# Shaping a nanobody against a CGNR zinc finger protein

How does a binder grip a surface that is partly greasy and partly charged? Our target, a CGNR zinc finger domain-containing protein from Actinomycetes, offers helices and loops where small nonpolar side chains lie among acids, arginines and backbone groups. Covering the nonpolar parts can pay, but polar groups stripped of water need new partners.

The target: MTWPATERYFPTAVPGGLGLVQDILNTAPSCGVPGADLLEDVAAAQDWVSVALPTWAERTGRTAVRLTLTEEDLPKLRQLREQLRRALLSRCGTASGETARFTSCALQVSLHGDAALTTEPEGEGWRWLTSAVLCEALLAQTTGEWRRLKICRNERCATAFYDRSRNNSGVWHSTRGCGNAANLRASRRRRRAGAESEPTPGGQA

The starting nanobody: QVQLVESGGGLVQAEGSLRLSCLVSGDTSNFIFMGWYRQAPGKQREFVARIFSKGETDYADSVRGRFTISKDNSKKTLYLQMGSLQPEDTAVYYCRLFSRGSYWGQGTQVTVSS

Folding the sequences together gives this model.
Amino acid sequence: MTWPATERYFPTAVPGGLGLVQDILNTAPSCGVPGADLLEDVAAAQDWVSVALPTWAERTGRTAVRLTLTEEDLPKLRQLREQLRRALLSRCGTASGETARFTSCALQVSLHGDAALTTEPEGEGWRWLTSAVLCEALLAQTTGEWRRLKICRNERCATAFYDRSRNNSGVWHSTRGCGNAANLRASRRRRRAGAESEPTPGGQA
Amino acid sequence: QVQLVESGGGLVQAEGSLRLSCLVSGDTSNFIFMGWYRQAPGKQREFVARIFSKGETDYADSVRGRFTISKDNSKKTLYLQMGSLQPEDTAVYYCRLFSRGSYWGQGTQVTVSS
């Protein structure tokens, strides 16, 4: 099984159900690489969930779910995607954050005879998917994995990637590609800003 | 840019066979799957079959065992071999590519007479 929105851009080794959170973030187009917004068209969104949710079930051991999306679901899912994106950027200090409340989310919690606890998302359409995504983010937080899901610092990429570095220090989804491109642009901006900011009054070496 | 052009549709008697083709042009790197969808008059477009880049296939229950999806990478062509056709298979059939973009062909008419 495959994470379809993410793997159209790059291979990923995101663990377990956190892959669902990564995948909804990567339904967005990348600014520097042509890609459709999978949440702008209900047929594209339906194809996305028809692959992503079986993948999610396989990676988490959950029951497979058939989810039907309608046109009314798409704006809500785009809003969730933006809220998650802003939260990740805020965690890295590149955007201001604000608290979002998800009053339409619900999880059923079951206590089983062997004392195991499980959760299942409730609702239909966007409510069900929002509940599933936020549940996985919360579970990943308790295992310390949430902090490794990041937005690529390359402004023209901006994809969500899972940082596998030993010290959780990655800022690019690809250092060779995105890191080099962004550093070159920043260097060019500094040269232009220095040349235009003020005349040099006589120079010092 | 990606273009998809279907061919091979037509009129066929019940229990007959047709083979649809979809010629793909443009950049198909990093595609996740290619597929066939269909739309009968007055109905919503529905999934028929898909083939993933790694070769896995998936079929709608209504066509499983009767239809076979395949691809020829050297010809950049997706195929749908349709056997044991029934009047309920009458529809416009669309080729689809799911990749960085989401692309559809123009469609080809398949009509199955009883």

Numbering runs sequentially along each chain, without an antibody scheme. Every structure and outcome here is a computational prediction, and nothing is measured at the bench. Each step mutates the working design, the best binder so far, and is compared with it.

## Step 1: R100->Q and G101->F

In the binder's CDR3 loop, R100 hydrogen-bonds to the target's R8 and A36 and lies against Y9 and V33, while G101 grazes the target's G35 and A36. Is binding gained or reduced with glutamine and phenylalanine here?

Prediction: Greatly reduced. No reliable binding pose emerges. Lost arginine contacts or the added ring could be responsible.

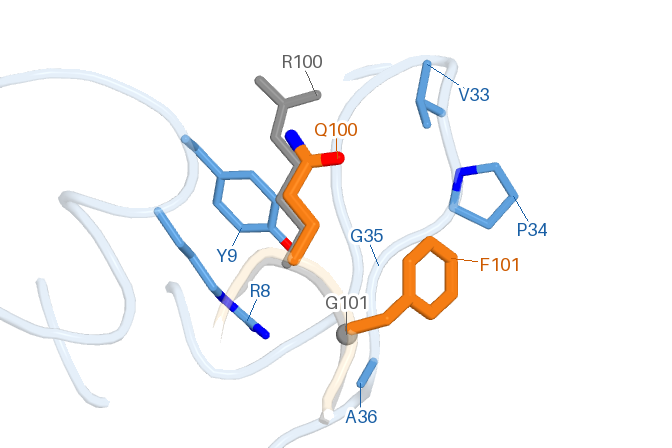
R100->Q and G101->F near target R8, Y9 and V33 to A36, with old side chains gray, new ones orange and target residues blue. In every panel, a dashed line is a polar contact in that particular model; the discussion ignores those that don't recur across predictions.

## Step 2: G101->D

Would you expect aspartate alone, replacing the glycine beside the target's G35 and A36, to loosen the hold?

Prediction: Yes, it loosens sharply. The complex becomes uncertain, perhaps because this version of the loop cannot give the acid a partner.

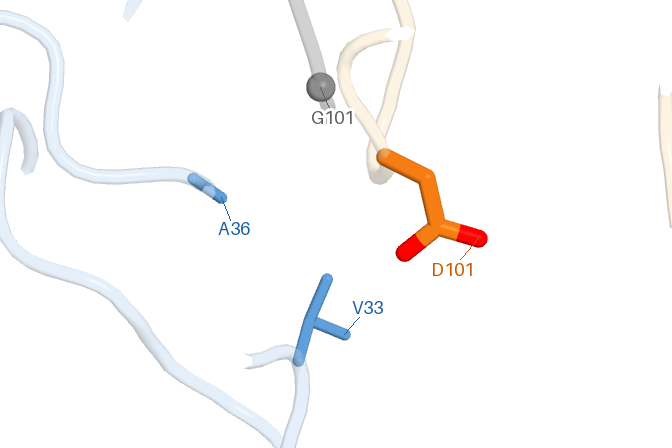
G101->D near target V33 and A36.

## Step 3: N30->R and R100->L

N30, in CDR1, brushes the target's R8 and Y9, both also contacted by the binder's R100. Any binding penalty from arginine at 30 and leucine at 100?

Prediction: Yes, a heavy one, with no trustworthy pose. Leucine's side chain cannot hydrogen-bond, and the new arginine may repel the target's R8.

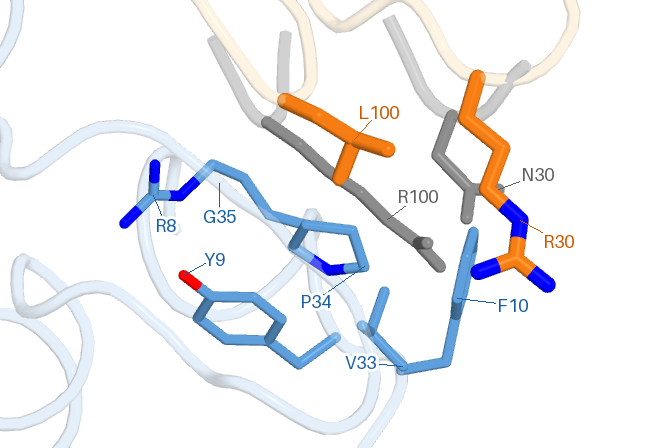
N30->R and R100->L near target R8, Y9, F10 and V33 to G35.

## Step 4: G101->V

Valine puts a nonpolar branch where glycine skims the target's G35 and A36. Does binding rise or fall?

Prediction: It falls. Valine only grazes the target's P34. The binder's F33 and R96 stop packing on target D47, its R50 loses a hydrogen bond to target S50, and its R64 nears the like-charged target R66. The whole binder seems to shift.

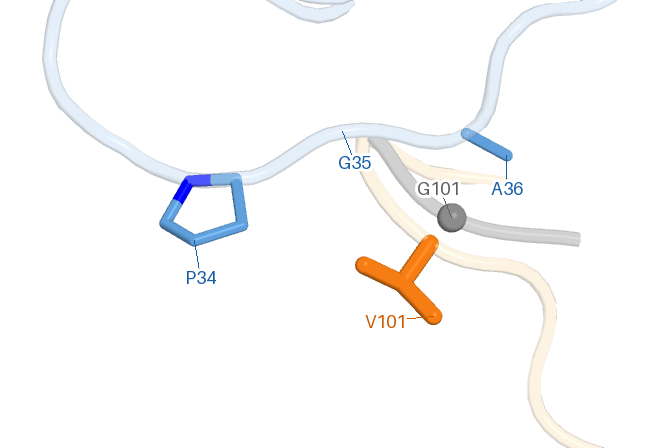
G101->V near target P34, G35 and A36.

## Step 5: S99->M

CDR3's S99 makes only glancing contact with the target's R8. Should methionine loosen the grip?

Prediction: Yes, severely. No convincing complex forms, and such a faint original contact does not explain why.

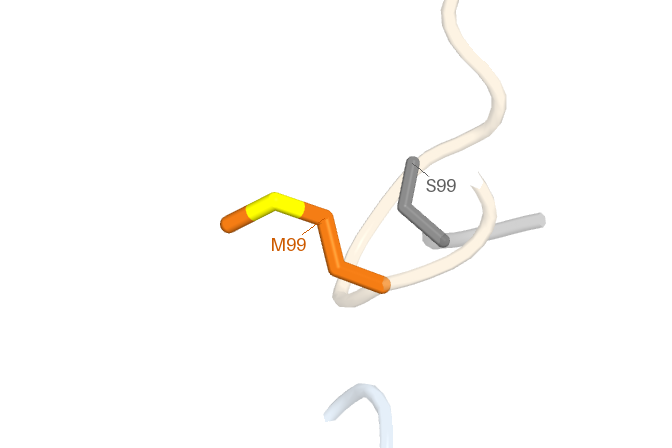
S99->M, with no target residue close enough to draw.

## Step 6: R50->Q and F98->V

R50, in CDR2, hydrogen-bonds to the target's S50, and CDR3's F98 rests on the target's P4, L38 and D47. Is there a cost to glutamine and valine?

Prediction: Yes, a large one. The binder cannot be placed with confidence. Valine may be too short to reach the target, though the lost charge could matter too.

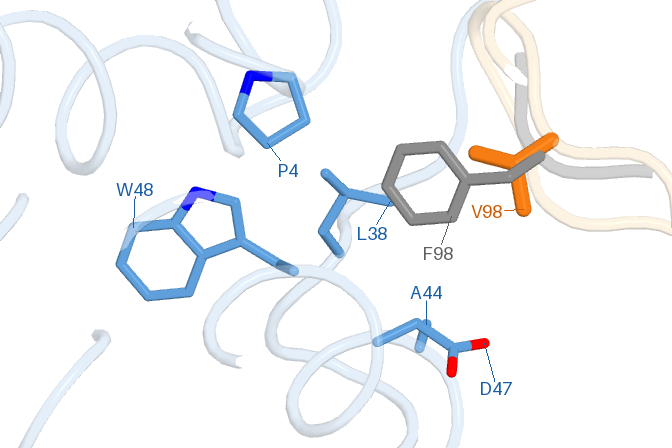
F98->V overlaid on the earlier pose, near target P4, L38, A44, D47 and W48.

## Step 7: R50->G and R96->H

The binder's R50 bonds to target S50, and its CDR3 residue R96 forms a salt bridge with target D47. Is binding gained or reduced with glycine and histidine?

Prediction: Much reduced, leaving no dependable pose. Removing two positive charges probably leaves the target's acid poorly compensated.

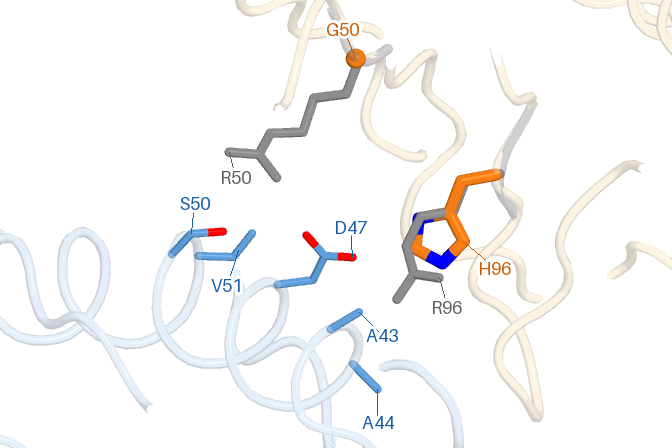
R50->G and R96->H overlaid on the earlier pose, near target A43, A44, D47, S50 and V51.

## Step 8: F52->M and F98->L

CDR2's F52 covers the target's V51, while F98 spans the target's P4, L38 and D47. Would you expect methionine and leucine to loosen the hold?

Prediction: No, they tighten it, and this becomes the working design. M52 still covers V51, and L98 keeps only L38. The binder's R50 trades target S50 for a salt bridge with D47, and its W104 meets target A43, although its R100 loses a hydrogen bond to target R8 and its packing on Y9. More flexible nonpolar side chains may let the surfaces settle together.

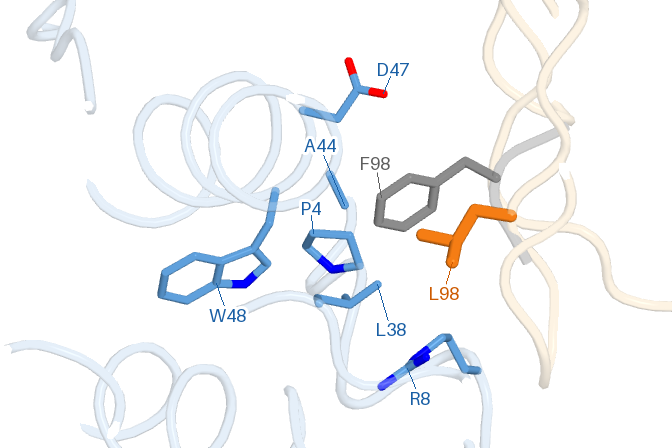
F98->L near target P4, R8, L38, A44, D47 and W48.

## Step 9: L98->F

The binder's L98 leans on the target's L38. Any penalty from restoring the ring?

Prediction: Yes, a penalty. Yet F98 regains the target's P4 and D47, and the binder's R100 regains target Y9. The contacts do not explain the decline, so touching more is no guarantee. We keep leucine.

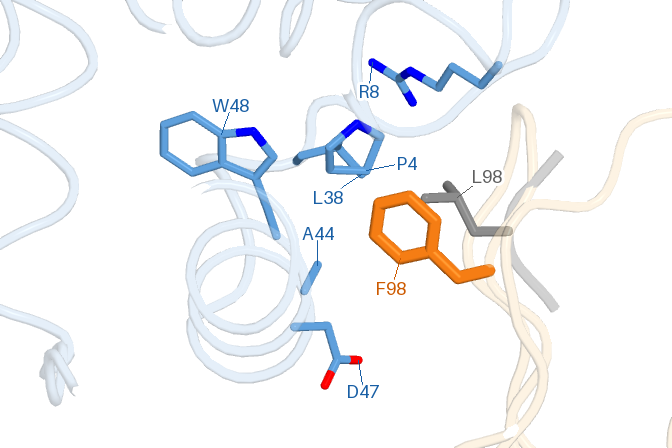
L98->F near target P4, R8, L38, A44, D47 and W48.

## Step 10: I32->R

CDR1's I32 nestles against the target's P4, E7 and R8. Does arginine raise or lower binding?

Prediction: It lowers it drastically, and the pose becomes unreliable. Despite the acid nearby, this spot probably suits compact nonpolar packing against proline and the carbon stems of charged side chains.

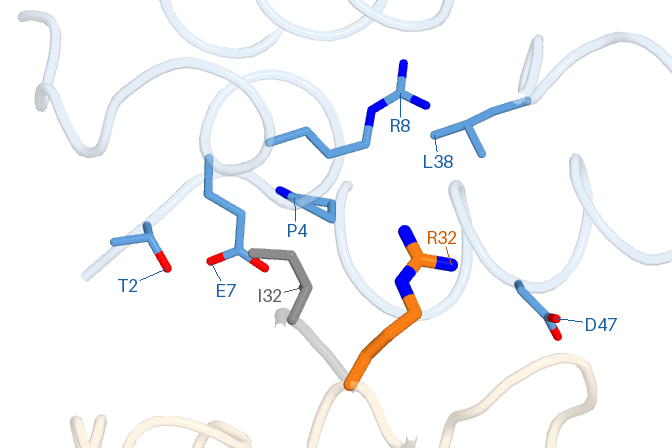
I32->R near target T2, P4, E7, R8, L38 and D47.

## Step 11: I32->D and R100->H

The binder's I32 sits on target P4, E7 and R8, and its R100 now lies against target V33. Should aspartate and histidine weaken the grip?

Prediction: Yes, greatly, with no credible placement. A charge at 32 again accompanies a loss, but histidine may share the blame.

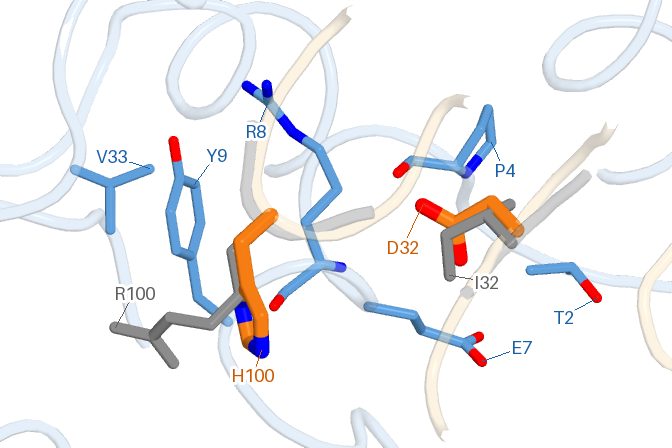
I32->D and R100->H overlaid on the earlier pose, near target T2, P4, E7, R8, Y9 and V33.

## Step 12: F33->Y and L98->A

CDR1's F33 covers the target's D47 and V51, and the binder's L98 meets target L38. Any cost from tyrosine and alanine?

Prediction: Yes, a steep one. The binding arrangement is left unresolved. Alanine may leave a gap, or tyrosine's hydroxyl may lack room.

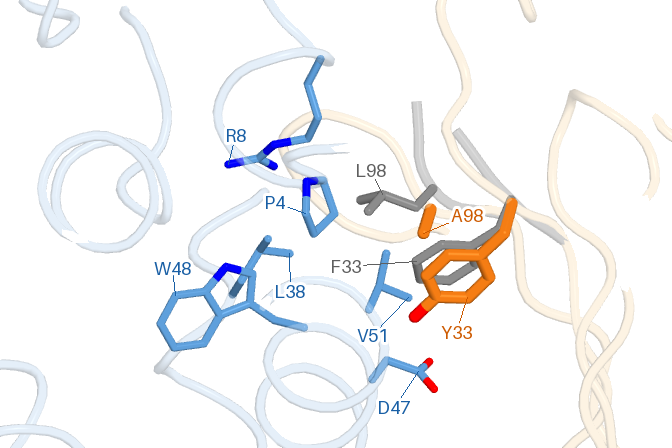
F33->Y and L98->A overlaid on the earlier pose, near target P4, R8, L38, D47, W48 and V51.

## Step 13: S102->L

CDR3's S102 sits against the target's A36. Is binding gained or reduced with leucine?

Prediction: Gained, and leucine joins the working design. It reaches the target's A44, plausibly covering nonpolar surface that serine cannot. The binder's E56 gains a hydrogen bond to the backbone of target M1, its R100 exchanges target V33 for Y9, and its W104 leaves target A43.

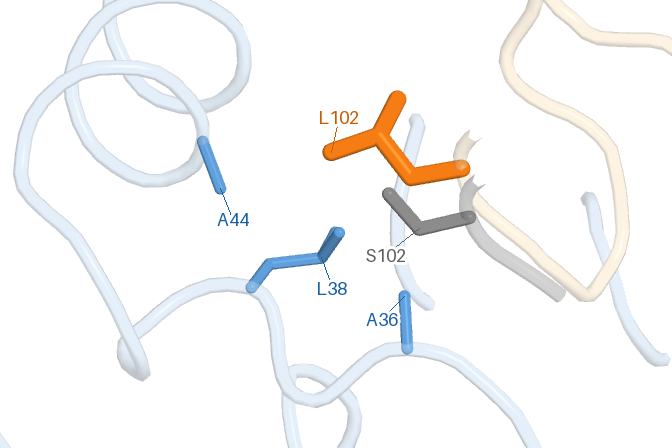
S102->L near target A36, L38 and A44.

## Step 14: M52->F

The binder's M52 rests on target V51. Would you expect phenylalanine to loosen the hold?

Prediction: Yes, it loosens, so methionine stays. The ring also covers V51 and the binder's R100 recovers target V33, but a salt bridge from framework D61 to target R66 disappears. The rigid ring may seat the binder less comfortably.

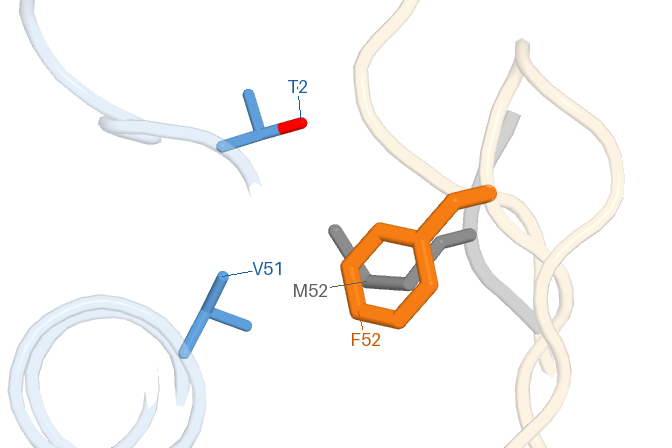
M52->F near target T2 and V51.

## Step 15: N30->R and L102->S

The binder's N30 skims target R8, and its L102 contacts target A44. Any penalty from arginine and serine?

Prediction: Yes, a major one, with no reliable complex. Serine alone would simply restore the step 8 design, which has a pose. That implicates arginine, perhaps through repulsion from the target's R8.

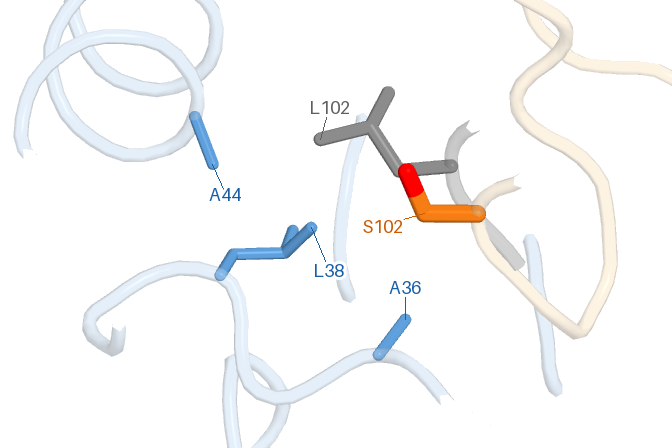
L102->S near target A36, L38 and A44.

## Step 16: R50->L and R100->F

The binder's R50 pairs with target D47 and touches V51. Its R100 bonds through its backbone to target R8 and lies against Y9. Does binding rise or fall with two nonpolar replacements?

Prediction: It falls a long way, and the pose is in doubt. Extra nonpolar surface apparently cannot replace what these arginines supply, though we cannot separate their roles.

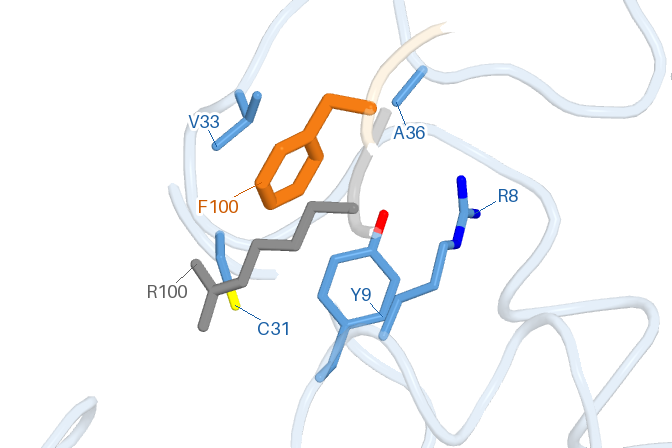
R100->F near target R8, Y9, C31, V33 and A36.

## Step 17: L98->F and G101->D

The binder's L98 contacts target L38, and its G101 just reaches target A36. Should phenylalanine and aspartate together loosen the grip?

Prediction: No, they tighten it, and both enter the working design. F98 spans the target's P4, R8, L38 and D47, while D101 lies against G35 and hydrogen-bonds to the A36 backbone. The binder's R100 adds packing on target R8 and its L102 on target A36 and L38, although its R50 loses the salt bridge to D47. Each mutation is unfavorable alone in an earlier design, so the gain probably depends on neighbors, perhaps including L102.

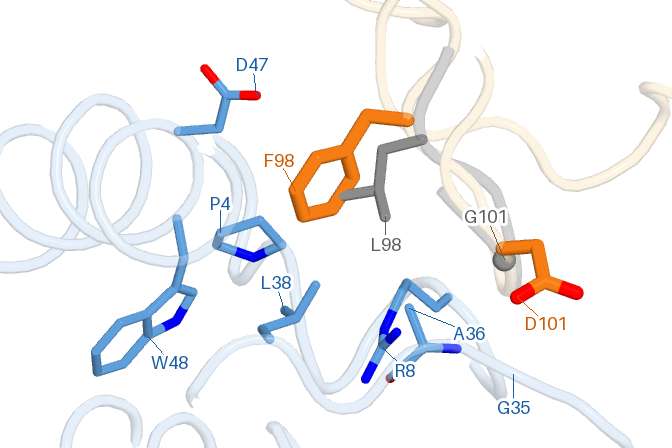
L98->F and G101->D near target P4, R8, G35, A36, L38, D47 and W48.

## Step 18: I32->P and F33->L

The binder's I32 packs against target P4, E7 and R8, and its F33 against target D47 and V51. Any penalty from proline and leucine?

Prediction: Yes, a severe one, with no convincing pose. Proline may distort CDR1, and leucine may cover less than the ring does.

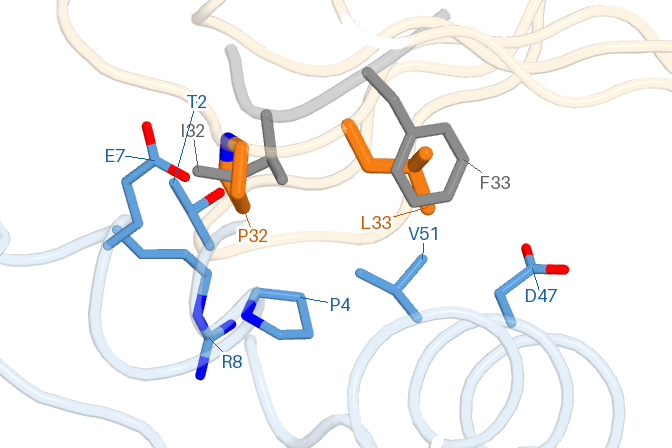
I32->P and F33->L near target T2, P4, E7, R8, D47 and V51.

## What does this target want?

The best design overall comes from step 17 and carries F52->M, G101->D and S102->L. Its modelled interface is confident, and its predicted binding is far better than at the start.

The final sequence: QVQLVESGGGLVQAEGSLRLSCLVSGDTSNFIFMGWYRQAPGKQREFVARIMSKGETDYADSVRGRFTISKDNSKKTLYLQMGSLQPEDTAVYYCRLFSRDLYWGQGTQVTVSS

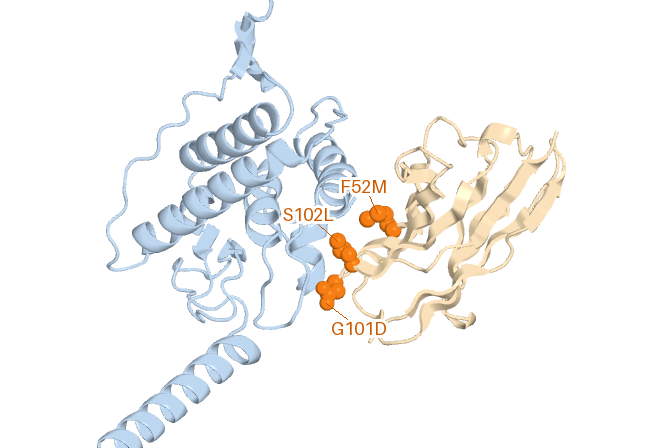
The final complex, with the target pale blue, the binder pale orange and side chains that differ from the start as orange spheres.

The predictions favor nonpolar cover from the binder: I32 on the target's P4, E7 and R8, F33 and flexible M52 on target V51, and L102 on target A36, L38 and A44. Binder position 98 suits a substantial nonpolar side chain against target L38, with leucine or phenylalanine preferred according to its neighbors.

They also favor well-placed polar partners. The binder's R96 and framework Y37 engage target D47, its D61 pairs with target R66, and its E56 bonds to the target's M1 backbone. Its R100 links target R8 and A36, and D101 adds a backbone hydrogen bond to A36, though that acid is favored only alongside F98 and L102 in the designs tried.

What do they advise against? Avoid arginine at binder position 30, charge at 32, methionine at 99 and very small side chains at 98. Be wary of replacing the binder's arginines at 50, 96 and 100, remembering that those replacements, like several others, are tested only in pairs. Above all, the predictions favor judging CDR3 mutations together, since the same side chain can cost in one setting and belong to the better design in another.